# Fitting a nanobody to a greasy, charge-edged helical surface

How does a binder grip a surface that is oily in the middle and charged at its edges? The target is a DUF433 domain-containing protein from Actinomycetota. The site studied here lies mostly on helices, where valines, a methionine and a tyrosine sit among arginines and acidic residues. Oily side chains must be covered without stranding the charged ones, and a short loop beside the helices leaves its own space to fill. The binder is a nanobody, which reaches the site through its three variable loops, CDR1, CDR2 and CDR3.

The structures and the effects of every mutation come from computation on the modelled interface; no experiment has tested them.

Target sequence: MPGGSEAKQQVAFRVRARTLAHLKRRVRETGRSQTDLAERYLEEGLRLDEHPLIVFRDGAAGRRPGLAGSRLDVWQAVETVRQNGSVEEAAAYLESPVEKVQAAMRYYVEYTDEIDDWISRAQALAEREQATWRRQQELVG

Starting nanobody sequence: QVQLVESGGGLVQPGRSLRLSCAASGYTSDFFPVAWYRQAPGKQRELVASIILDSFEDYADSVKGRFTISRDNGKNTVYLQMNSLKPEDTAVYYCNVRRGNYWGQGTQVTVSS

Both chains are numbered sequentially, not by an antibody scheme. On the target, V78, V81, M105, Y108 and V109 form the oily part, R82 and R106 bring positive charge, and E88, D113 and D116 bring negative charge. G85 and S86 lie in the loop. The starting design is the first baseline, and each later design is compared with the best one so far.

## F to S at position 56

In the baseline, F56 in CDR2 packs against the target's V87, Q102, M105 and R106. Classify the effect of F to S at position 56 on interface affinity: enhancing, neutral, or detrimental?

Prediction: Detrimental, and by a large margin. The baseline stays. The model settles on no reliable placement for S56, so there are no new contacts to read. A likely reason is that serine is too small and polar to replace phenylalanine's broad oily face.

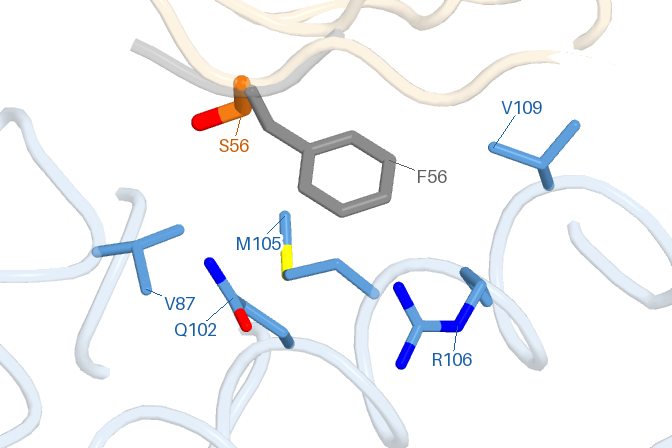
Close-up of F56S with the old side chain gray, the new one orange and target residues V87, Q102, M105, R106 and V109 blue. Dashes in these pictures mark polar contacts in a single prediction; only those that persist from model to model count as bonds in the text.

## I to Y at position 52, with F to I at position 56

I52, also in CDR2, packs on the target's M105, Y108 and V109, next to the area F56 covers. We are deciding which designs to keep: should the variant carrying both mutations bind the target worse than the baseline?

Prediction: Yes, far worse, so the baseline is kept. Neither new side chain has a trustworthy position in the model. Tyrosine is bulkier than isoleucine and isoleucine lacks phenylalanine's ring, but this pair cannot show which change does the harm.

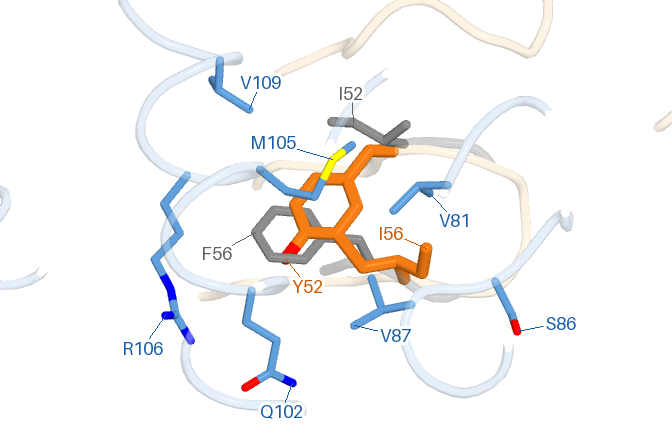
Close-up of I52Y and F56I, with target residues V81, S86, V87, Q102, M105, R106 and V109.

## L to A at position 53

L53 sits in CDR2 and packs on the target's loop residue G85. Is L to A at position 53 expected to increase the affinity of the binder for the target?

Prediction: Yes, an increase is expected, and A53 is carried forward. The alanine has no lasting contact of its own. Elsewhere, the binder's R99 gains a hydrogen bond to Y108, while F31 loses its packing on Y108 and F56 loses Q102. With contacts both won and lost, the reason for the gain stays unclear.

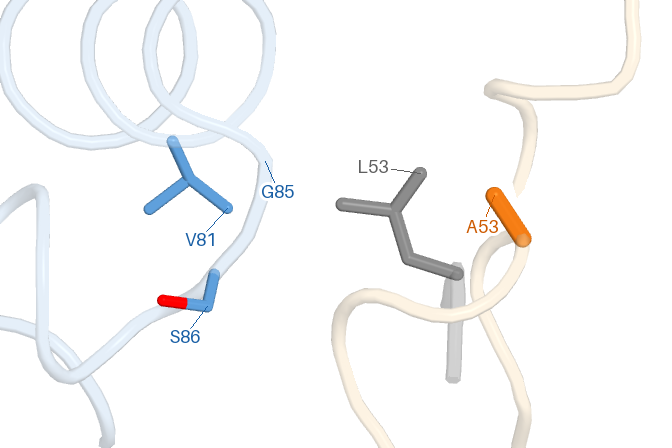
Close-up of L53A, with target residues V81, G85 and S86.

## F to S at position 31, with G to N at position 100

In the new baseline, F31 in CDR1 packs on the target's V81 and R82, and the backbone of G100 in CDR3 hydrogen-bonds to D113. Classify the effect of the two mutations together on interface affinity: enhancing, neutral, or detrimental?

Prediction: Detrimental. The baseline is unchanged. S31 and N100 both lack stable contacts with the target. The binder's S55 and R98 also lose hydrogen bonds to the target backbone, at G85 and V109 respectively, and F56 no longer packs on R106. Losing an aromatic side chain at position 31 probably contributes, but the mutations are not separated.

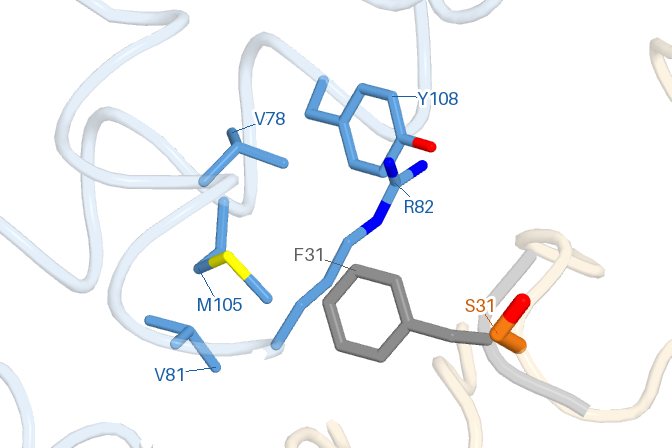
Close-up of F31S, with target residues V78, V81, R82, M105 and Y108.

## P to G at position 33

P33 in CDR1 packs on the target's Y108, V109 and T112. Should a variant with P to G at position 33 bind the target worse than the baseline?

Prediction: Yes, worse than the baseline, which is retained. G33 makes no lasting contact, and the binding pose moves. F32 now packs on V78, V81 and R82, while F31 gives up V81 and R82, and S55 loses its hydrogen bond to the backbone of G85. Glycine has no side chain with which to replace proline's packing, which may explain the drop.

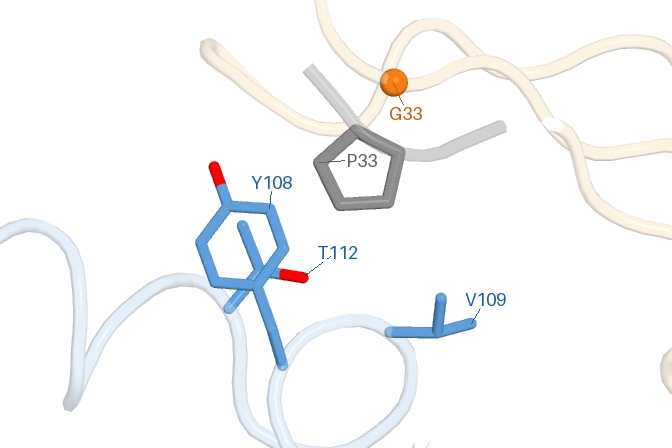
Close-up of P33G, with target residues Y108, V109 and T112.

## I to M at position 52, with R to K at position 98

I52 packs on the target's M105, Y108 and V109. R98, in CDR3, packs on V109 and T112 and hydrogen-bonds to the backbone of V109 and E110. Is this pair of mutations expected to increase the affinity of the binder for the target?

Prediction: No; a large decrease is expected, and the baseline remains. The model places neither M52 nor K98 with confidence. Both swaps keep the broad character of the side chain, oily for oily and positive for positive, so character alone does not account for the result. Nor can the blame be assigned to one of them.

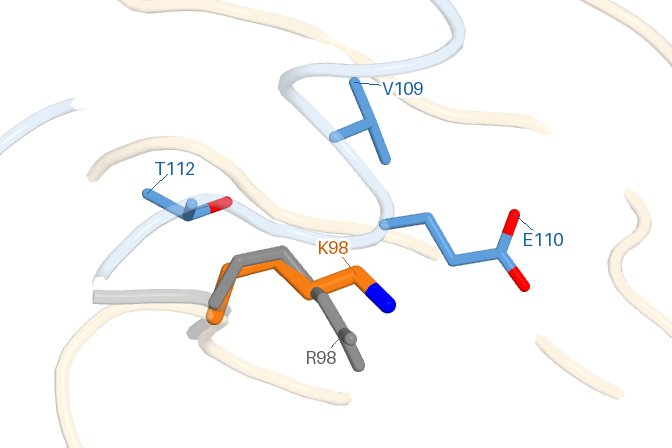
Close-up of R98K, with target residues V109, E110 and T112.

## P to L at position 33, with R to P at position 99

P33 packs on the target's Y108, V109 and T112. R99 in CDR3 hydrogen-bonds to Y108 and forms a salt bridge with D116. Classify the effect of the double mutation on interface affinity: enhancing, neutral, or detrimental?

Prediction: Enhancing. L33 and P99 both join the baseline. L33 packs on Y108, whereas P99 has no lasting contact. The pose moves again: F32 takes over packing on V78, V81 and R82, F31 loses V81 and R82, and S55 loses its bond to the backbone of G85. Leucine's oily side chain suits Y108, but the share owed to each mutation is unknown.

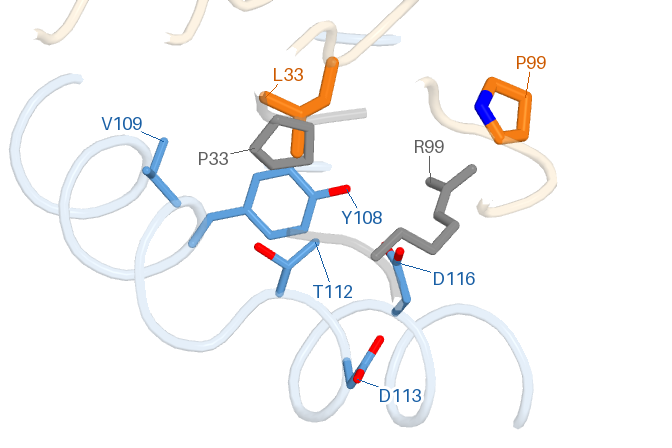
Close-up of P33L and R99P, with target residues Y108, V109, T112, D113 and D116.

## A to Y at position 53, with F to D at position 56

In the updated baseline, A53 only grazes the target's V81, G85 and S86, while F56 packs on Q102, M105 and R106. Should the variant with both mutations bind the target worse than the baseline?

Prediction: Yes, worse, so neither mutation is kept. Y53 gains packing on R82 and G85 and a hydrogen bond to the backbone of R82. D56 is left with only a slight touch on V87. F32 picks up M105, and I52 loses V109. The small, charged aspartate probably cannot replace phenylalanine's oily packing, though the effect of Y53 alone remains unknown.

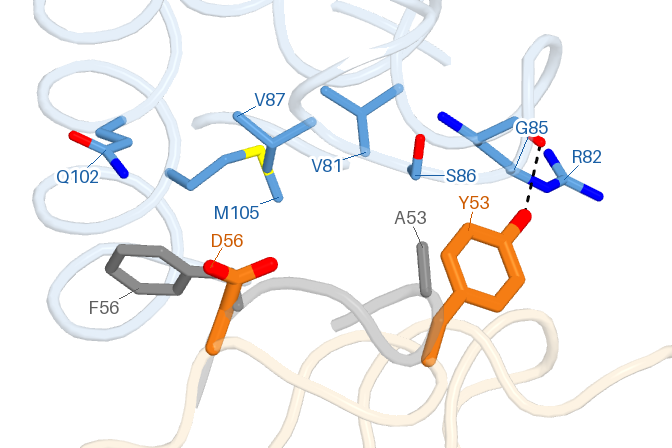
Close-up of A53Y and F56D, with target residues V81, R82, G85, S86, V87, Q102 and M105.

## I to V at position 52

I52 packs on the target's M105, Y108 and V109. Is I to V at position 52 expected to increase the affinity of the binder for the target?

Prediction: No; no real change is expected, and the baseline keeps I52. V52 retains only the packing on M105, while L33 gains T112. Valine is slightly smaller but still oily and branched, which may be why the swap is tolerated.

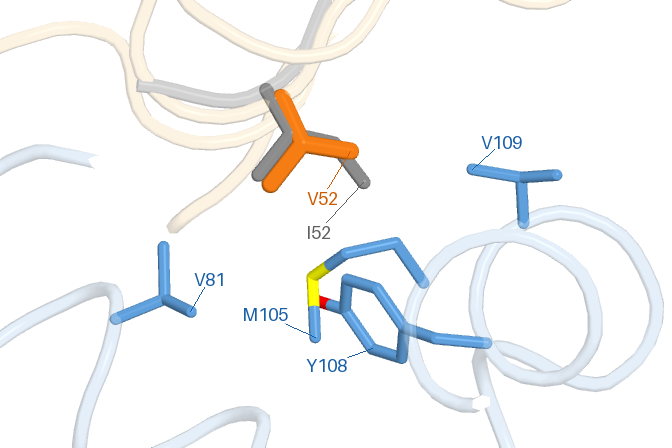
Close-up of I52V, with target residues V81, M105, Y108 and V109.

## F to H at position 56

F56 packs on the target's Q102, M105 and R106. Classify the effect of F to H at position 56 on interface affinity: enhancing, neutral, or detrimental?

Prediction: Detrimental, with a large loss. The baseline stands. H56 holds no stable contact, and L33 loses Y108. New packing appears elsewhere, from F32 to M105, R45 to P2 and W103 to M1, yet it does not make up the deficit. Histidine has a ring, but a smaller and more polar one, which likely suits this oily contact poorly.

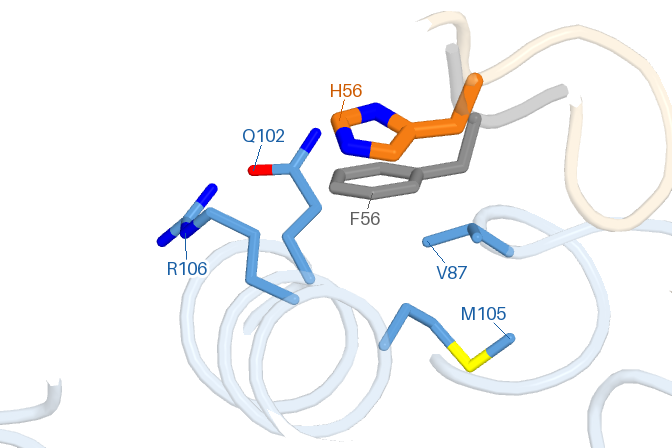
Close-up of F56H, with target residues V87, Q102, M105 and R106.

## R to Y at position 98

In this baseline, R98 packs on the target's T112 and forms salt bridges with D113 and D116. Should a variant with R to Y at position 98 bind the target worse than the baseline?

Prediction: No, about the same, so R98 stays in place. Y98 still packs on T112 and makes a hydrogen bond to D113. L33 gains V109 and T112, while I52 loses Y108. Tyrosine gives up the positive charge but can still pack and hydrogen-bond, which may balance the loss.

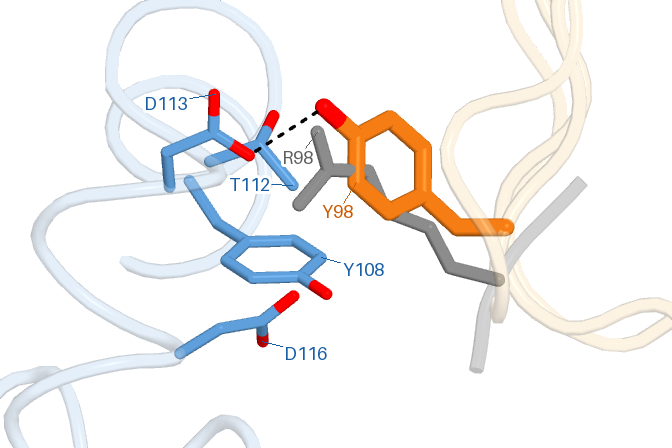
Close-up of R98Y, with target residues Y108, T112, D113 and D116.

## F to V at position 32

F32 in CDR1 packs on the target's V78, V81, R82 and Y108. Is F to V at position 32 expected to increase the affinity of the binder for the target?

Prediction: No; a large decrease is expected, and F32 is retained. V32 still reaches R82 and Y108 but loses V78 and V81. Valine is oily too, so the likely shortfall is size: it is too small to cover the same area.

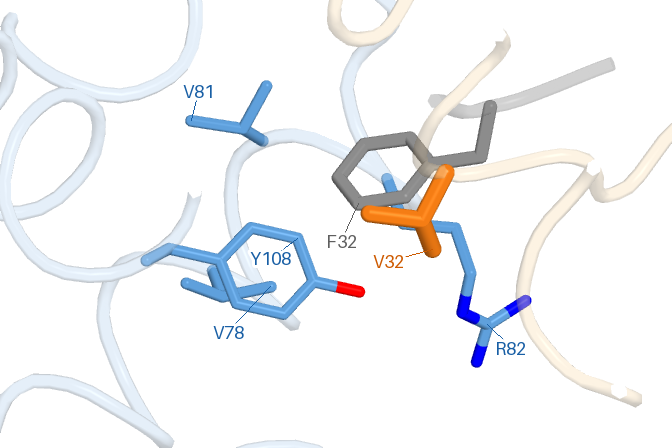
Close-up of F32V, with target residues V78, V81, R82 and Y108.

## S to Y at position 50

S50 in CDR2 makes only marginal contact with the target's V109. Classify the effect of S to Y at position 50 on interface affinity: enhancing, neutral, or detrimental?

Prediction: Neutral. The baseline is not replaced. Y50 packs properly on V109, and W103 gains P2, but I52 loses Y108. The larger aromatic ring adds contact in one place while another contact disappears, which may be why there is no net gain.

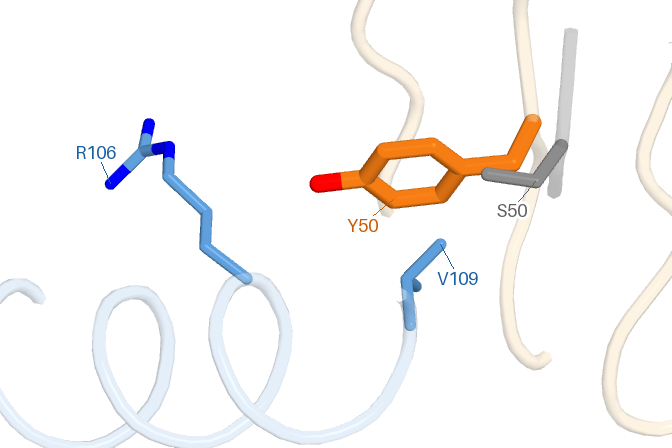
Close-up of S50Y, with target residues R106 and V109.

## F to R at position 56

F56 packs on the target's Q102, M105 and R106. Should a variant with F to R at position 56 bind the target worse than the baseline?

Prediction: Yes, far worse, and the baseline holds. R56 only brushes V87, E88 and Q102. F32 gains M105, but L33 loses Y108, and the binder's D54 now packs on S86 with its negative charge close to that of E88. Arginine is long enough to reach the surface, but its charge is probably a poor substitute for an oily ring.

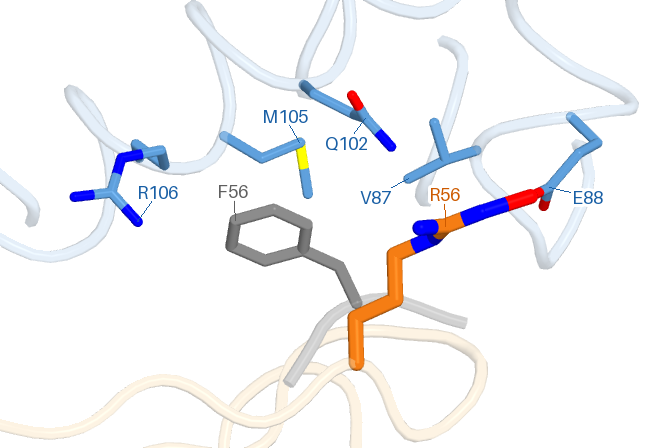
Close-up of F56R, with target residues V87, E88, Q102, M105 and R106.

## I to Y at position 52

I52 packs on the target's M105, Y108 and V109, and here F56 is left untouched. Is I to Y at position 52 expected to increase the affinity of the binder for the target?

Prediction: No; a large decrease is expected, so I52 remains. The model finds no dependable position for Y52. Tyrosine's extra bulk and polar group probably fit poorly here. On this baseline, the tyrosine is enough to cause a large loss without any change at position 56.

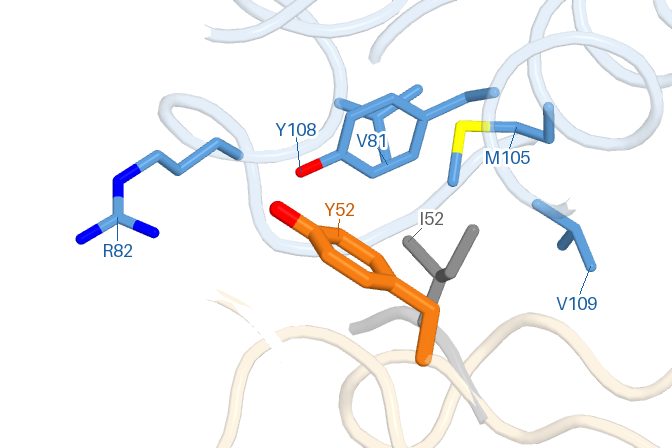
Close-up of I52Y, with target residues V81, R82, M105, Y108 and V109.

## The best design

The best design carries L53A, P33L and R99P, and is predicted to be far better than the start. Confidence in its modelled interface is moderate.

Final nanobody sequence: QVQLVESGGGLVQPGRSLRLSCAASGYTSDFFLVAWYRQAPGKQRELVASIIADSFEDYADSVKGRFTISRDNGKNTVYLQMNSLKPEDTAVYYCNVRPGNYWGQGTQVTVSS

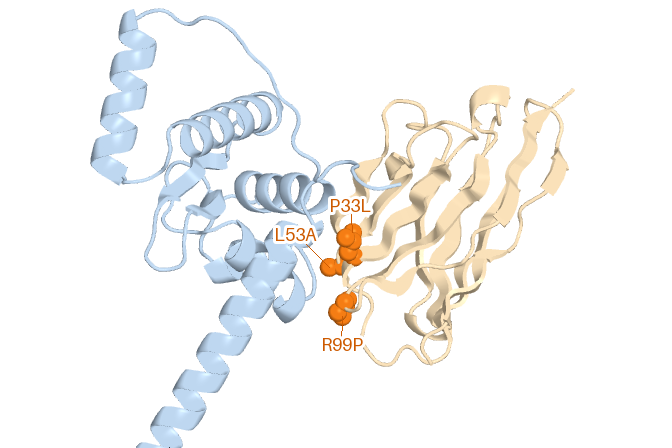
The whole final complex, with the target pale blue, the binder pale orange and the side chains that differ from the start shown as orange spheres.

## What this target wants from a binder

The predictions favor a large aromatic side chain at position 56, set against the target's Q102, M105 and R106. Serine, histidine and arginine each cost a lot there on their own. Aspartate and isoleucine were tried only alongside other mutations, so their separate effects are open.

Position 52 favors a compact, branched, oily side chain facing M105, Y108 and V109. Isoleucine and valine come out alike, while tyrosine is best avoided. Methionine is doubtful, having been tested only with R98K.

In CDR1, phenylalanine at position 32 covers V78, V81, R82 and Y108 in the best design, and trimming it to valine is costly. At position 33, glycine is unfavorable. Leucine belongs to the best design, but it arrived with R99P, so its own benefit is unproven.

Position 98 favors a side chain that can pack on T112 and also engage the nearby acids: arginine and tyrosine are predicted to do about equally well. Lysine is unresolved. Position 53 favors alanine over leucine, and position 50 gains nothing from a larger ring.

The broader lesson is to protect the oily core first. Added contacts at the edges do not reliably improve the prediction, and they do not rescue a design that has lost F56.